The target is a PRC-barrel domain protein from Solirubrobacter.

Target sequence: MRKRWSRWSVLGQQVSDGTGVPIGEVVDTYPFDGGDVEMVIVRLDRTFGGKRMLAVEDLWIDGFSLRTPFARWQVEDSPALTDGRHSAEDPYRARSHWRFEEPATALYAAA

Starting minibinder sequence: STITVTATFRGETLTVTLDASDSEEEVSKQLREAVLLFLAENFGVDINGPLNGEELEDFGEVLDQLMDAFLEKRRAQ

All structures and binding effects described here come from computer modelling, and none has been measured.

The first round changes the binder's Leu56 to Arg, and predicted binding is essentially unchanged. Leu56, in the second helix, lies against the target's Trp5 and Ile61. Arginine keeps both contacts and adds a hydrogen bond to the backbone of the target's Arg4. Placing a positive charge near the target's Lys3 and Arg4 may cancel what that bond gains. The starting design remains the current lead.

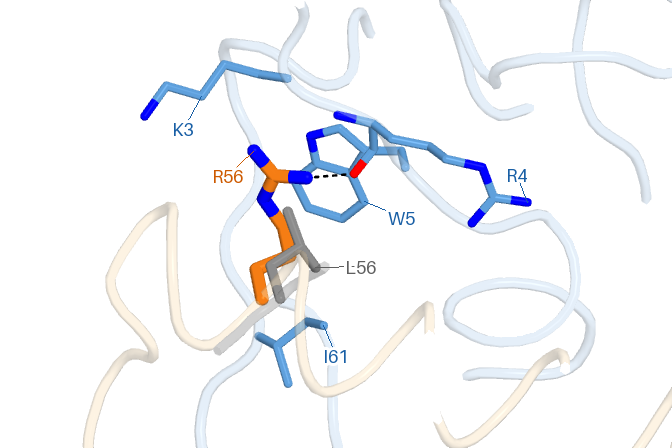
Leu56 to Arg beside the target's Lys3, Arg4, Trp5 and Ile61, with the old side chain in gray, the new one in orange and target residues in blue. Here and below, any dashes link polar atoms that lie close in one sampled model; some don't hold up in repeat predictions, and the text doesn't count them.

With Leu56 to Phe, the design is predicted to bind worse. The ring still touches the target's Trp5 and Ile61 and now reaches Lys3 and Arg4, but forms no hydrogen bond. A large nonpolar ring may be a poor partner for this partly polar stretch, despite the added contact. Leu56 stays.

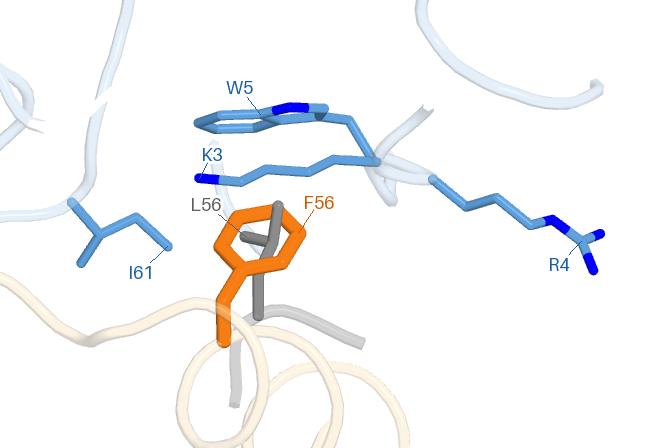
Leu56 to Phe, with the target's Lys3, Arg4, Trp5 and Ile61.

Mutating Leu63 to Asp makes the modelled interaction far weaker. In the current lead, this second-helix leucine rests on the target's Trp8 and Ser9; with aspartate, the binder cannot be placed reliably. The likely cause is that a short, charged group is costly to bury where a hydrocarbon chain covered the tryptophan. The mutation is dropped.

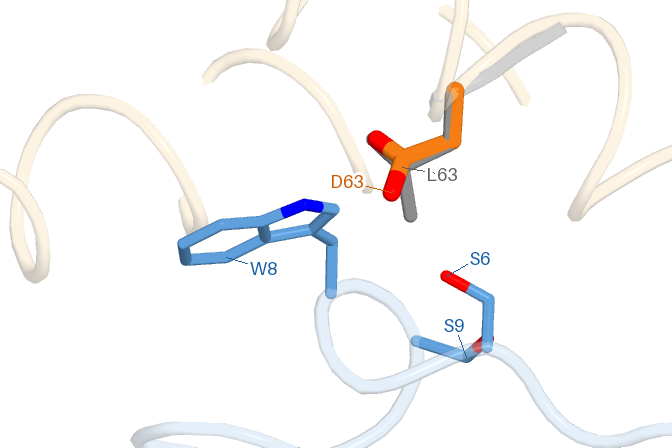
Leu63 to Asp, overlaid on the earlier design's pose, with the target's Ser6, Trp8 and Ser9.

Phe59 to Trp is strongly disfavored by the calculation. Both rings, projecting from the second helix, contact the target's Ser9 and Ile61, and the binder's Glu57 even gains contact with the target's Arg4. The contacts do not explain the loss, though the larger indole may be too bulky for the space. Phe59 is retained.

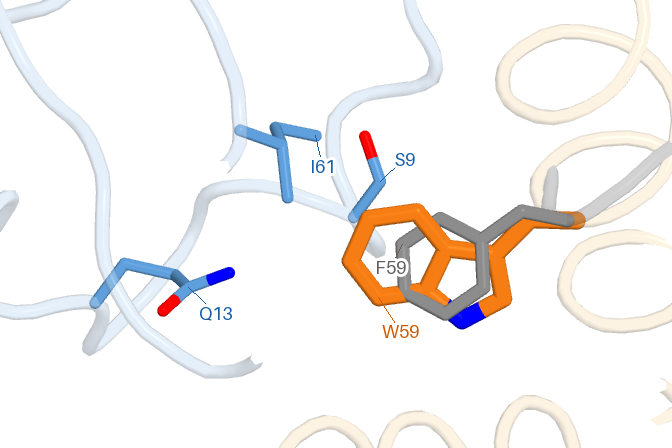
Phe59 to Trp, with the target's Ser9, Gln13 and Ile61.

The next round pairs Leu36 to Ala with Gly49 to Ser, and the predicted effect is strongly negative. Leu36, in the first helix, leans on the target's Phe64, while Gly49, in the connecting loop, just grazes the target's Ile61, Asp62 and Gly63. The variant has no dependable binding pose. Alanine could leave Phe64 uncovered, and serine could strain a loop shape that needs glycine, but the two effects cannot be separated. Neither mutation is kept.

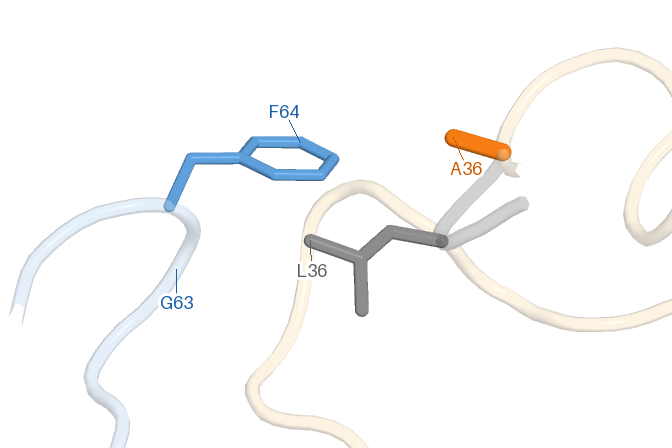
Leu36 to Ala, with the target's Gly63 and Phe64.

For Leu63 to Ala, predicted binding is much weaker. The packing on the target's Trp8 and Ser9 again gives way to an uncertain pose. Since alanine is uncharged, the aspartate result was probably about more than charge: this position seems to need leucine's nonpolar bulk. The current lead stands.

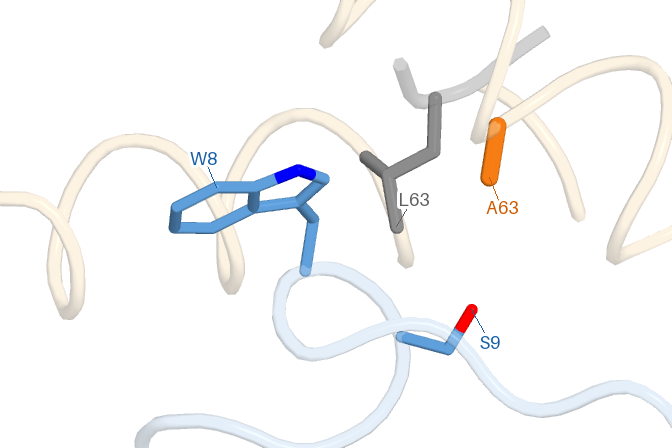
Leu63 to Ala, with the target's Trp8 and Ser9.

When Arg32 is changed to Met, the design is predicted to bind much worse. From the first helix, Arg32 hydrogen-bonds to the backbone of the target's Trp8 and Leu11 and touches Ser9 and Gln13. Methionine loses those bonds and lies instead against the target's Gln13, Ile61 and Phe64. The binder's Leu37 and Ile47 also gain contact with Phe64, and its Ser28 bonds to the target's Gln13, while its Glu57 loses a bond to the target's Arg4 backbone. A long nonpolar chain here may pull the interface into a poorer arrangement. Arg32 stays.

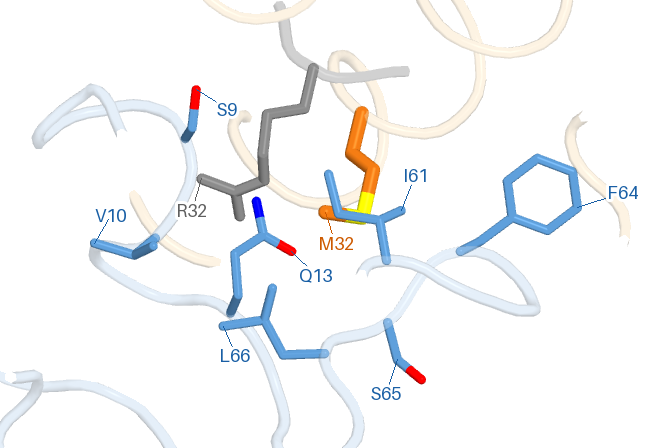
Arg32 to Met, with target residues including Ser9, Gln13, Ile61 and Phe64.

With Leu56 to His, the modelled interaction gets stronger. Histidine preserves the packing on the target's Trp5 and Ile61, reaches Lys3 and hydrogen-bonds to the Arg4 backbone. In the binder's loop, Ile47 now meets the target's Phe64, and Gly49 makes a backbone hydrogen bond with the target's Gly63. Arginine offered the same bond to Arg4 and phenylalanine a ring, so histidine's advantage may be that it combines bonding and packing in a compact, mostly neutral side chain. This design becomes the current lead.

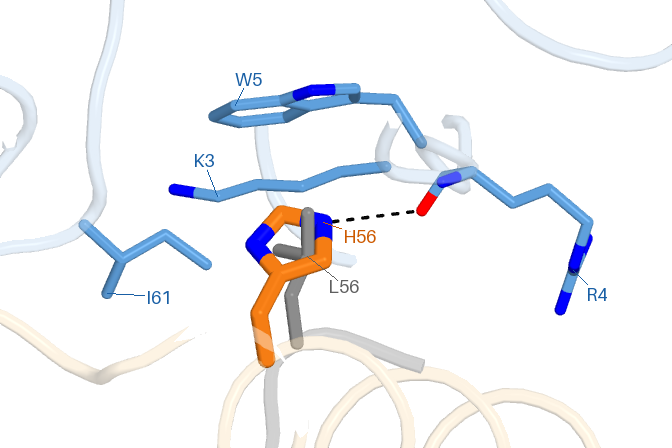
Leu56 to His, with the target's Lys3, Arg4, Trp5 and Ile61.

Ser28 to Pro has a large negative predicted effect. In the current lead, Ser28 touches the target's Trp8, and proline does too. However, the binder's Glu24 loses Trp8, and its Glu25 moves away from the target's Gly12 and Glu25. Proline cannot donate a backbone hydrogen bond, so it probably distorts the first helix and displaces these neighbors. It is not carried forward.

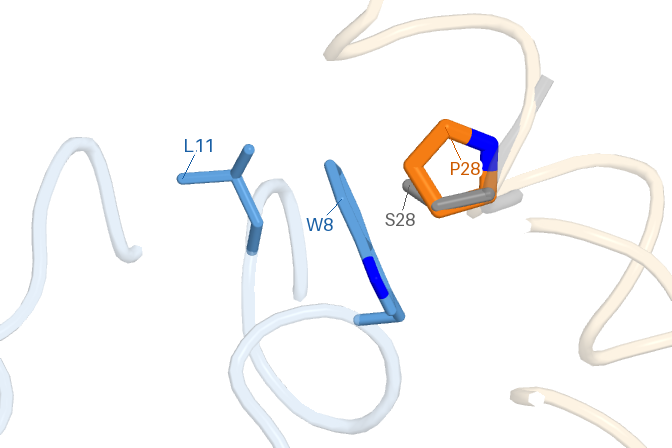
Ser28 to Pro, with the target's Trp8 and Leu11.

Glu33 to Arg and Gly60 to Val, made together, are favored by the calculation. Position 33, in the first helix, packs against the target's Phe64 with either side chain. In the second helix, Gly60 only skims the target's Arg4, and valine comes lightly within reach of Ser6 and Ser9 as well. Valine might fill a small gap or stiffen the helix, but this round alone cannot assign the gain. Both mutations enter the current lead.

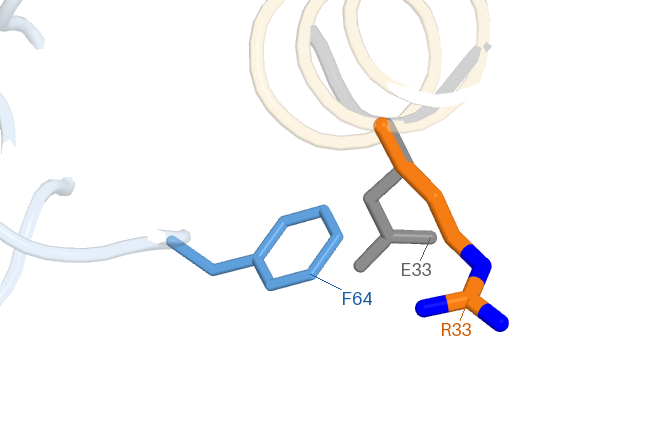
Glu33 to Arg, with the target's Phe64.

Combining Glu25 to Lys with Leu63 to His leaves predicted binding far weaker. The binder's Glu25, in the first helix, touches the target's Leu11 and Gly12 and sits near the like-charged target Glu25. Lysine turns that repulsion into a salt bridge but gives up Leu11. His63 keeps the target's Trp8 and loses Ser9, and the bond between binder Gly49 and target Gly63 also disappears. The earlier rounds make the loss of Leu63 the likelier cause, though it is not isolated here. Both mutations are discarded.

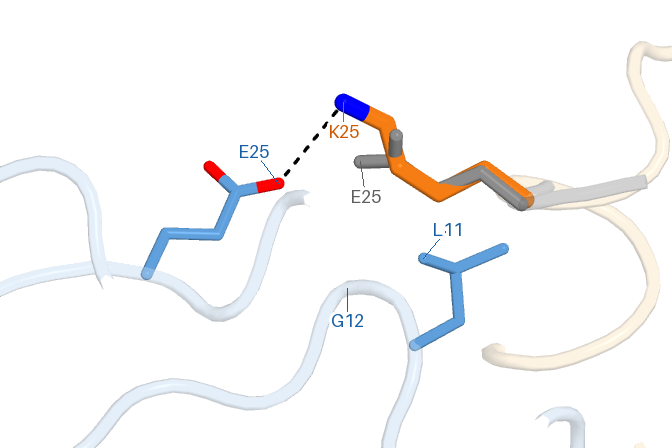
Glu25 to Lys in the binder, with the target's Leu11, Gly12 and Glu25.

Reverting Arg33 to Glu has a neutral predicted effect. Either residue lies against the target's Phe64, presumably through its hydrocarbon stem, so the charge seems to matter little. Because this variant still carries Val60, it points to Gly60 to Val as the source of that pair's gain. The current lead keeps Arg33.

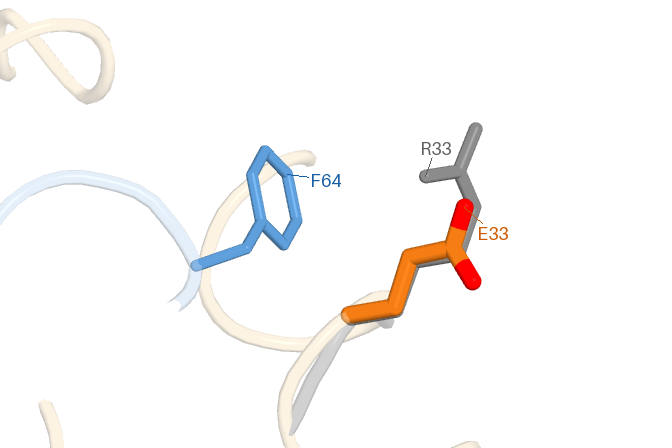
Arg33 to Glu, with the target's Phe64.

After Leu71 to Ala, the modelled interaction gets weaker. Leu71, late in the second helix, packs against the target's Trp8, whereas alanine makes no lasting contact with the target. The loss is smaller than for alanine at position 63, suggesting that Leu71 has a supporting role in covering the tryptophan. The leucine is kept.

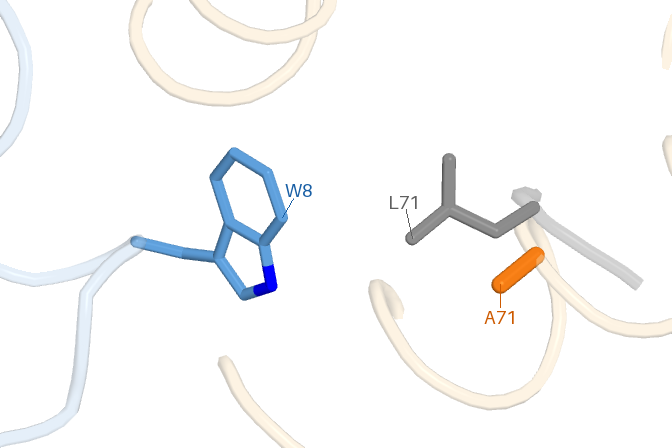
Leu71 to Ala, with the target's Trp8.

Arg33 to Gln is predicted to bind about as well as the current lead. Glutamine maintains the contact with the target's Phe64. Positive, negative and neutral side chains of some length have now all served here, and the current lead is unchanged.

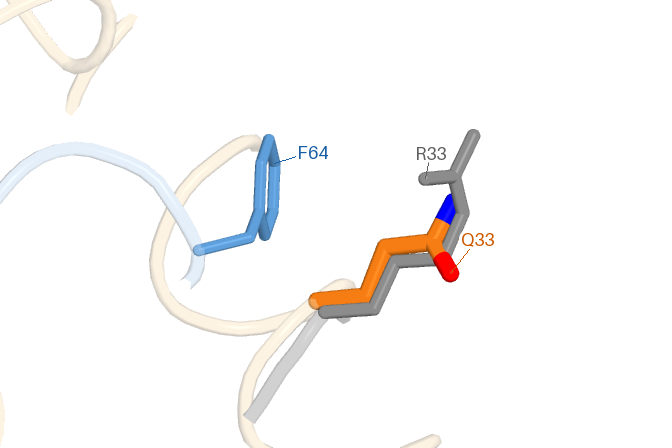
Arg33 to Gln, with the target's Phe64.

A round combining Arg32 to Ala and Gln77 to Leu leaves predicted binding about the same. Position 77, at the binder's C-terminus, has no stable target contact in either form. Ala32 gives up the bonds to the target's Trp8 and Leu11 backbone and only brushes Gln13. Other contacts shift: the binder's Ser28 moves from the target's Trp8 to Leu11 and Gln13, and its Lys29 forms a salt bridge with the target's Glu25, while its Gly49 and His56 each lose a contact. The new interactions may compensate, which suggests that methionine's penalty involved more than losing arginine's hydrogen bonds. Neither mutation is adopted.

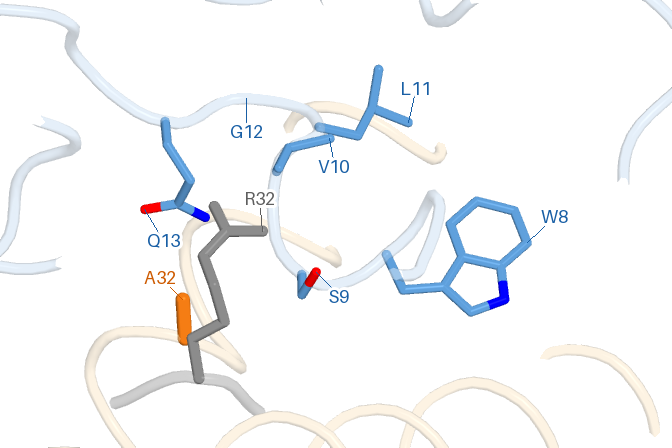
Arg32 to Ala, with the target's Trp8 through Gln13.

The calculation disfavors Glu57 to Met together with Leu63 to Ile. Methionine, in the second helix, trades glutamate's hydrogen bond to the target's Arg4 backbone for packing on Lys3 and Arg4. Ile63 still touches the target's Trp8 and Ser9, but the binder's Ser28 loses contact with Trp8 and its Arg32 loses the bond to that residue. Removing an acid beside basic residues, changing the branching at position 63, or both could be responsible. The current lead is retained.

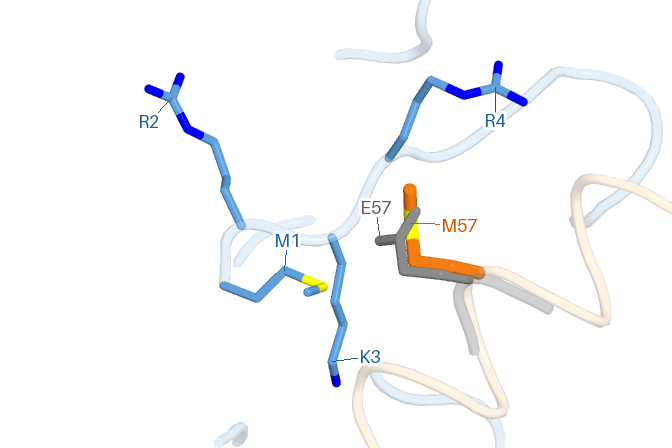
Glu57 to Met, with the target's Met1, Arg2, Lys3 and Arg4.

With Arg32 to Gln and Phe59 to Lys, the design is predicted to bind far worse. Glutamine preserves arginine's contacts and adds a hydrogen bond to the target's Gln13. Lys59 still reaches the target's Ile61 but loses Ser9. Since position 32 tolerated alanine in an earlier pair, the likelier cause is a charge replacing the aromatic ring at position 59, although neither mutation is tested alone. Both are dropped.

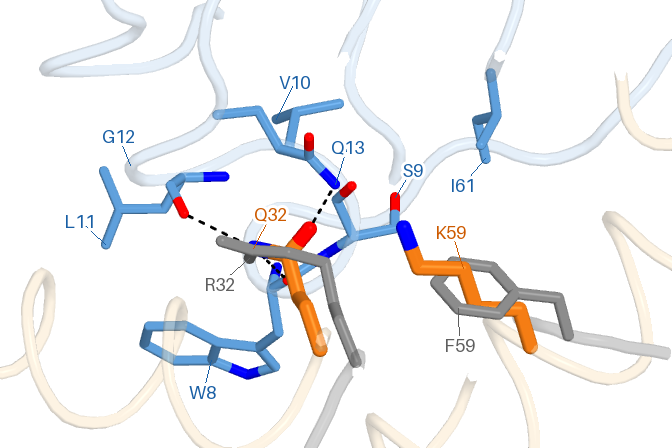
Arg32 to Gln and Phe59 to Lys, with the target's Trp8 through Gln13 and Ile61.

Glu57 to Leu with Met67 to Leu makes the modelled interaction much weaker. Leu57 loses the bond to the target's Arg4 backbone and touches Met1 instead. Leu67, in the second helix, remains against the target's Trp8, and the binder's Glu24 gains a salt bridge with the target's Arg7. Both nonpolar replacements of Glu57 accompany a loss, but each comes with another mutation, and leucine may also fit Trp8 less well than flexible methionine. The current lead stays.

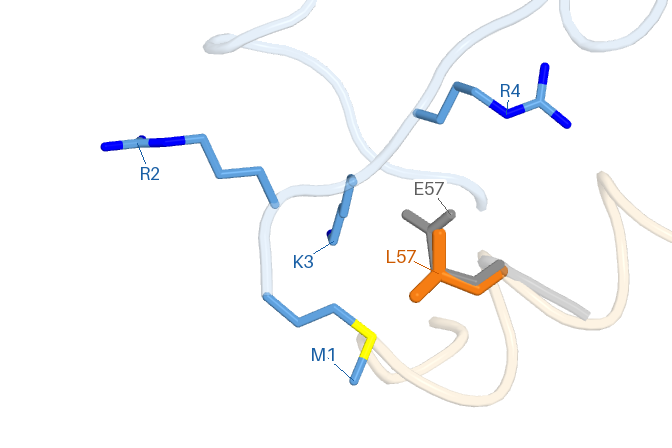
Glu57 to Leu, with the target's Met1, Arg2, Lys3 and Arg4.

The best design overall carries Glu33 to Arg, Leu56 to His and Gly60 to Val. It is predicted to bind far better than the starting design, with a confidently modelled interface.

Final sequence: STITVTATFRGETLTVTLDASDSEEEVSKQLRRAVLLFLAENFGVDINGPLNGEEHEDFVEVLDQLMDAFLEKRRAQ

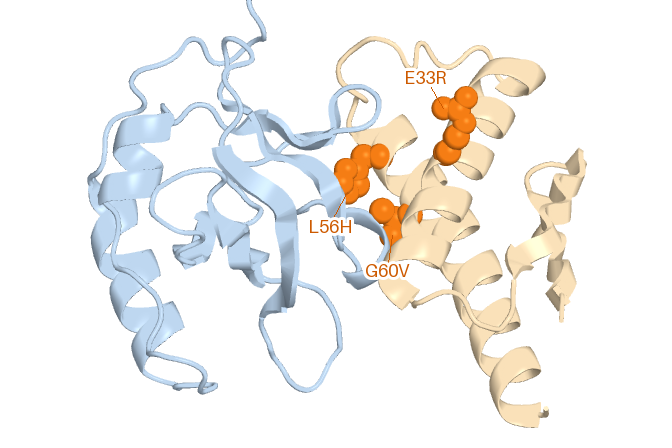
The final complex, with the target in pale blue, the binder in pale orange and side chains that differ from the start as orange spheres.

The predictions favor a binder that surrounds the target's Trp8 and Ser9 with well-fitted nonpolar side chains. Binder Leu63 appears central, supported by Leu71 and Met67 on Trp8, while Phe59 spans the target's Ser9 and Ile61. Binder Leu36 and Ile47 cover the target's Phe64, and the loop's Gly49 and Leu51 make backbone bonds to the target's Gly63 and Ile61, so that loop is best left intact.

Near the target's basic N-terminal stretch, the calculation favors histidine at binder position 56 and valine over glycine at 60. Glu57 and Asp64 both engage the target's Arg4 and look worth keeping, though Glu57 is never changed alone and Asp64 is untested. Position 33 accepts Arg, Glu or Gln, and position 32 appears to tolerate alanine as well as arginine.

The predictions argue against small or polar residues at 63, tryptophan and probably lysine at 59, phenylalanine at 56, methionine at 32, alanine at 71 and proline at 28. An added contact or salt bridge does not by itself mean stronger predicted binding, especially if the packing around the target's Trp8, Ser9 and Ile61 is disturbed.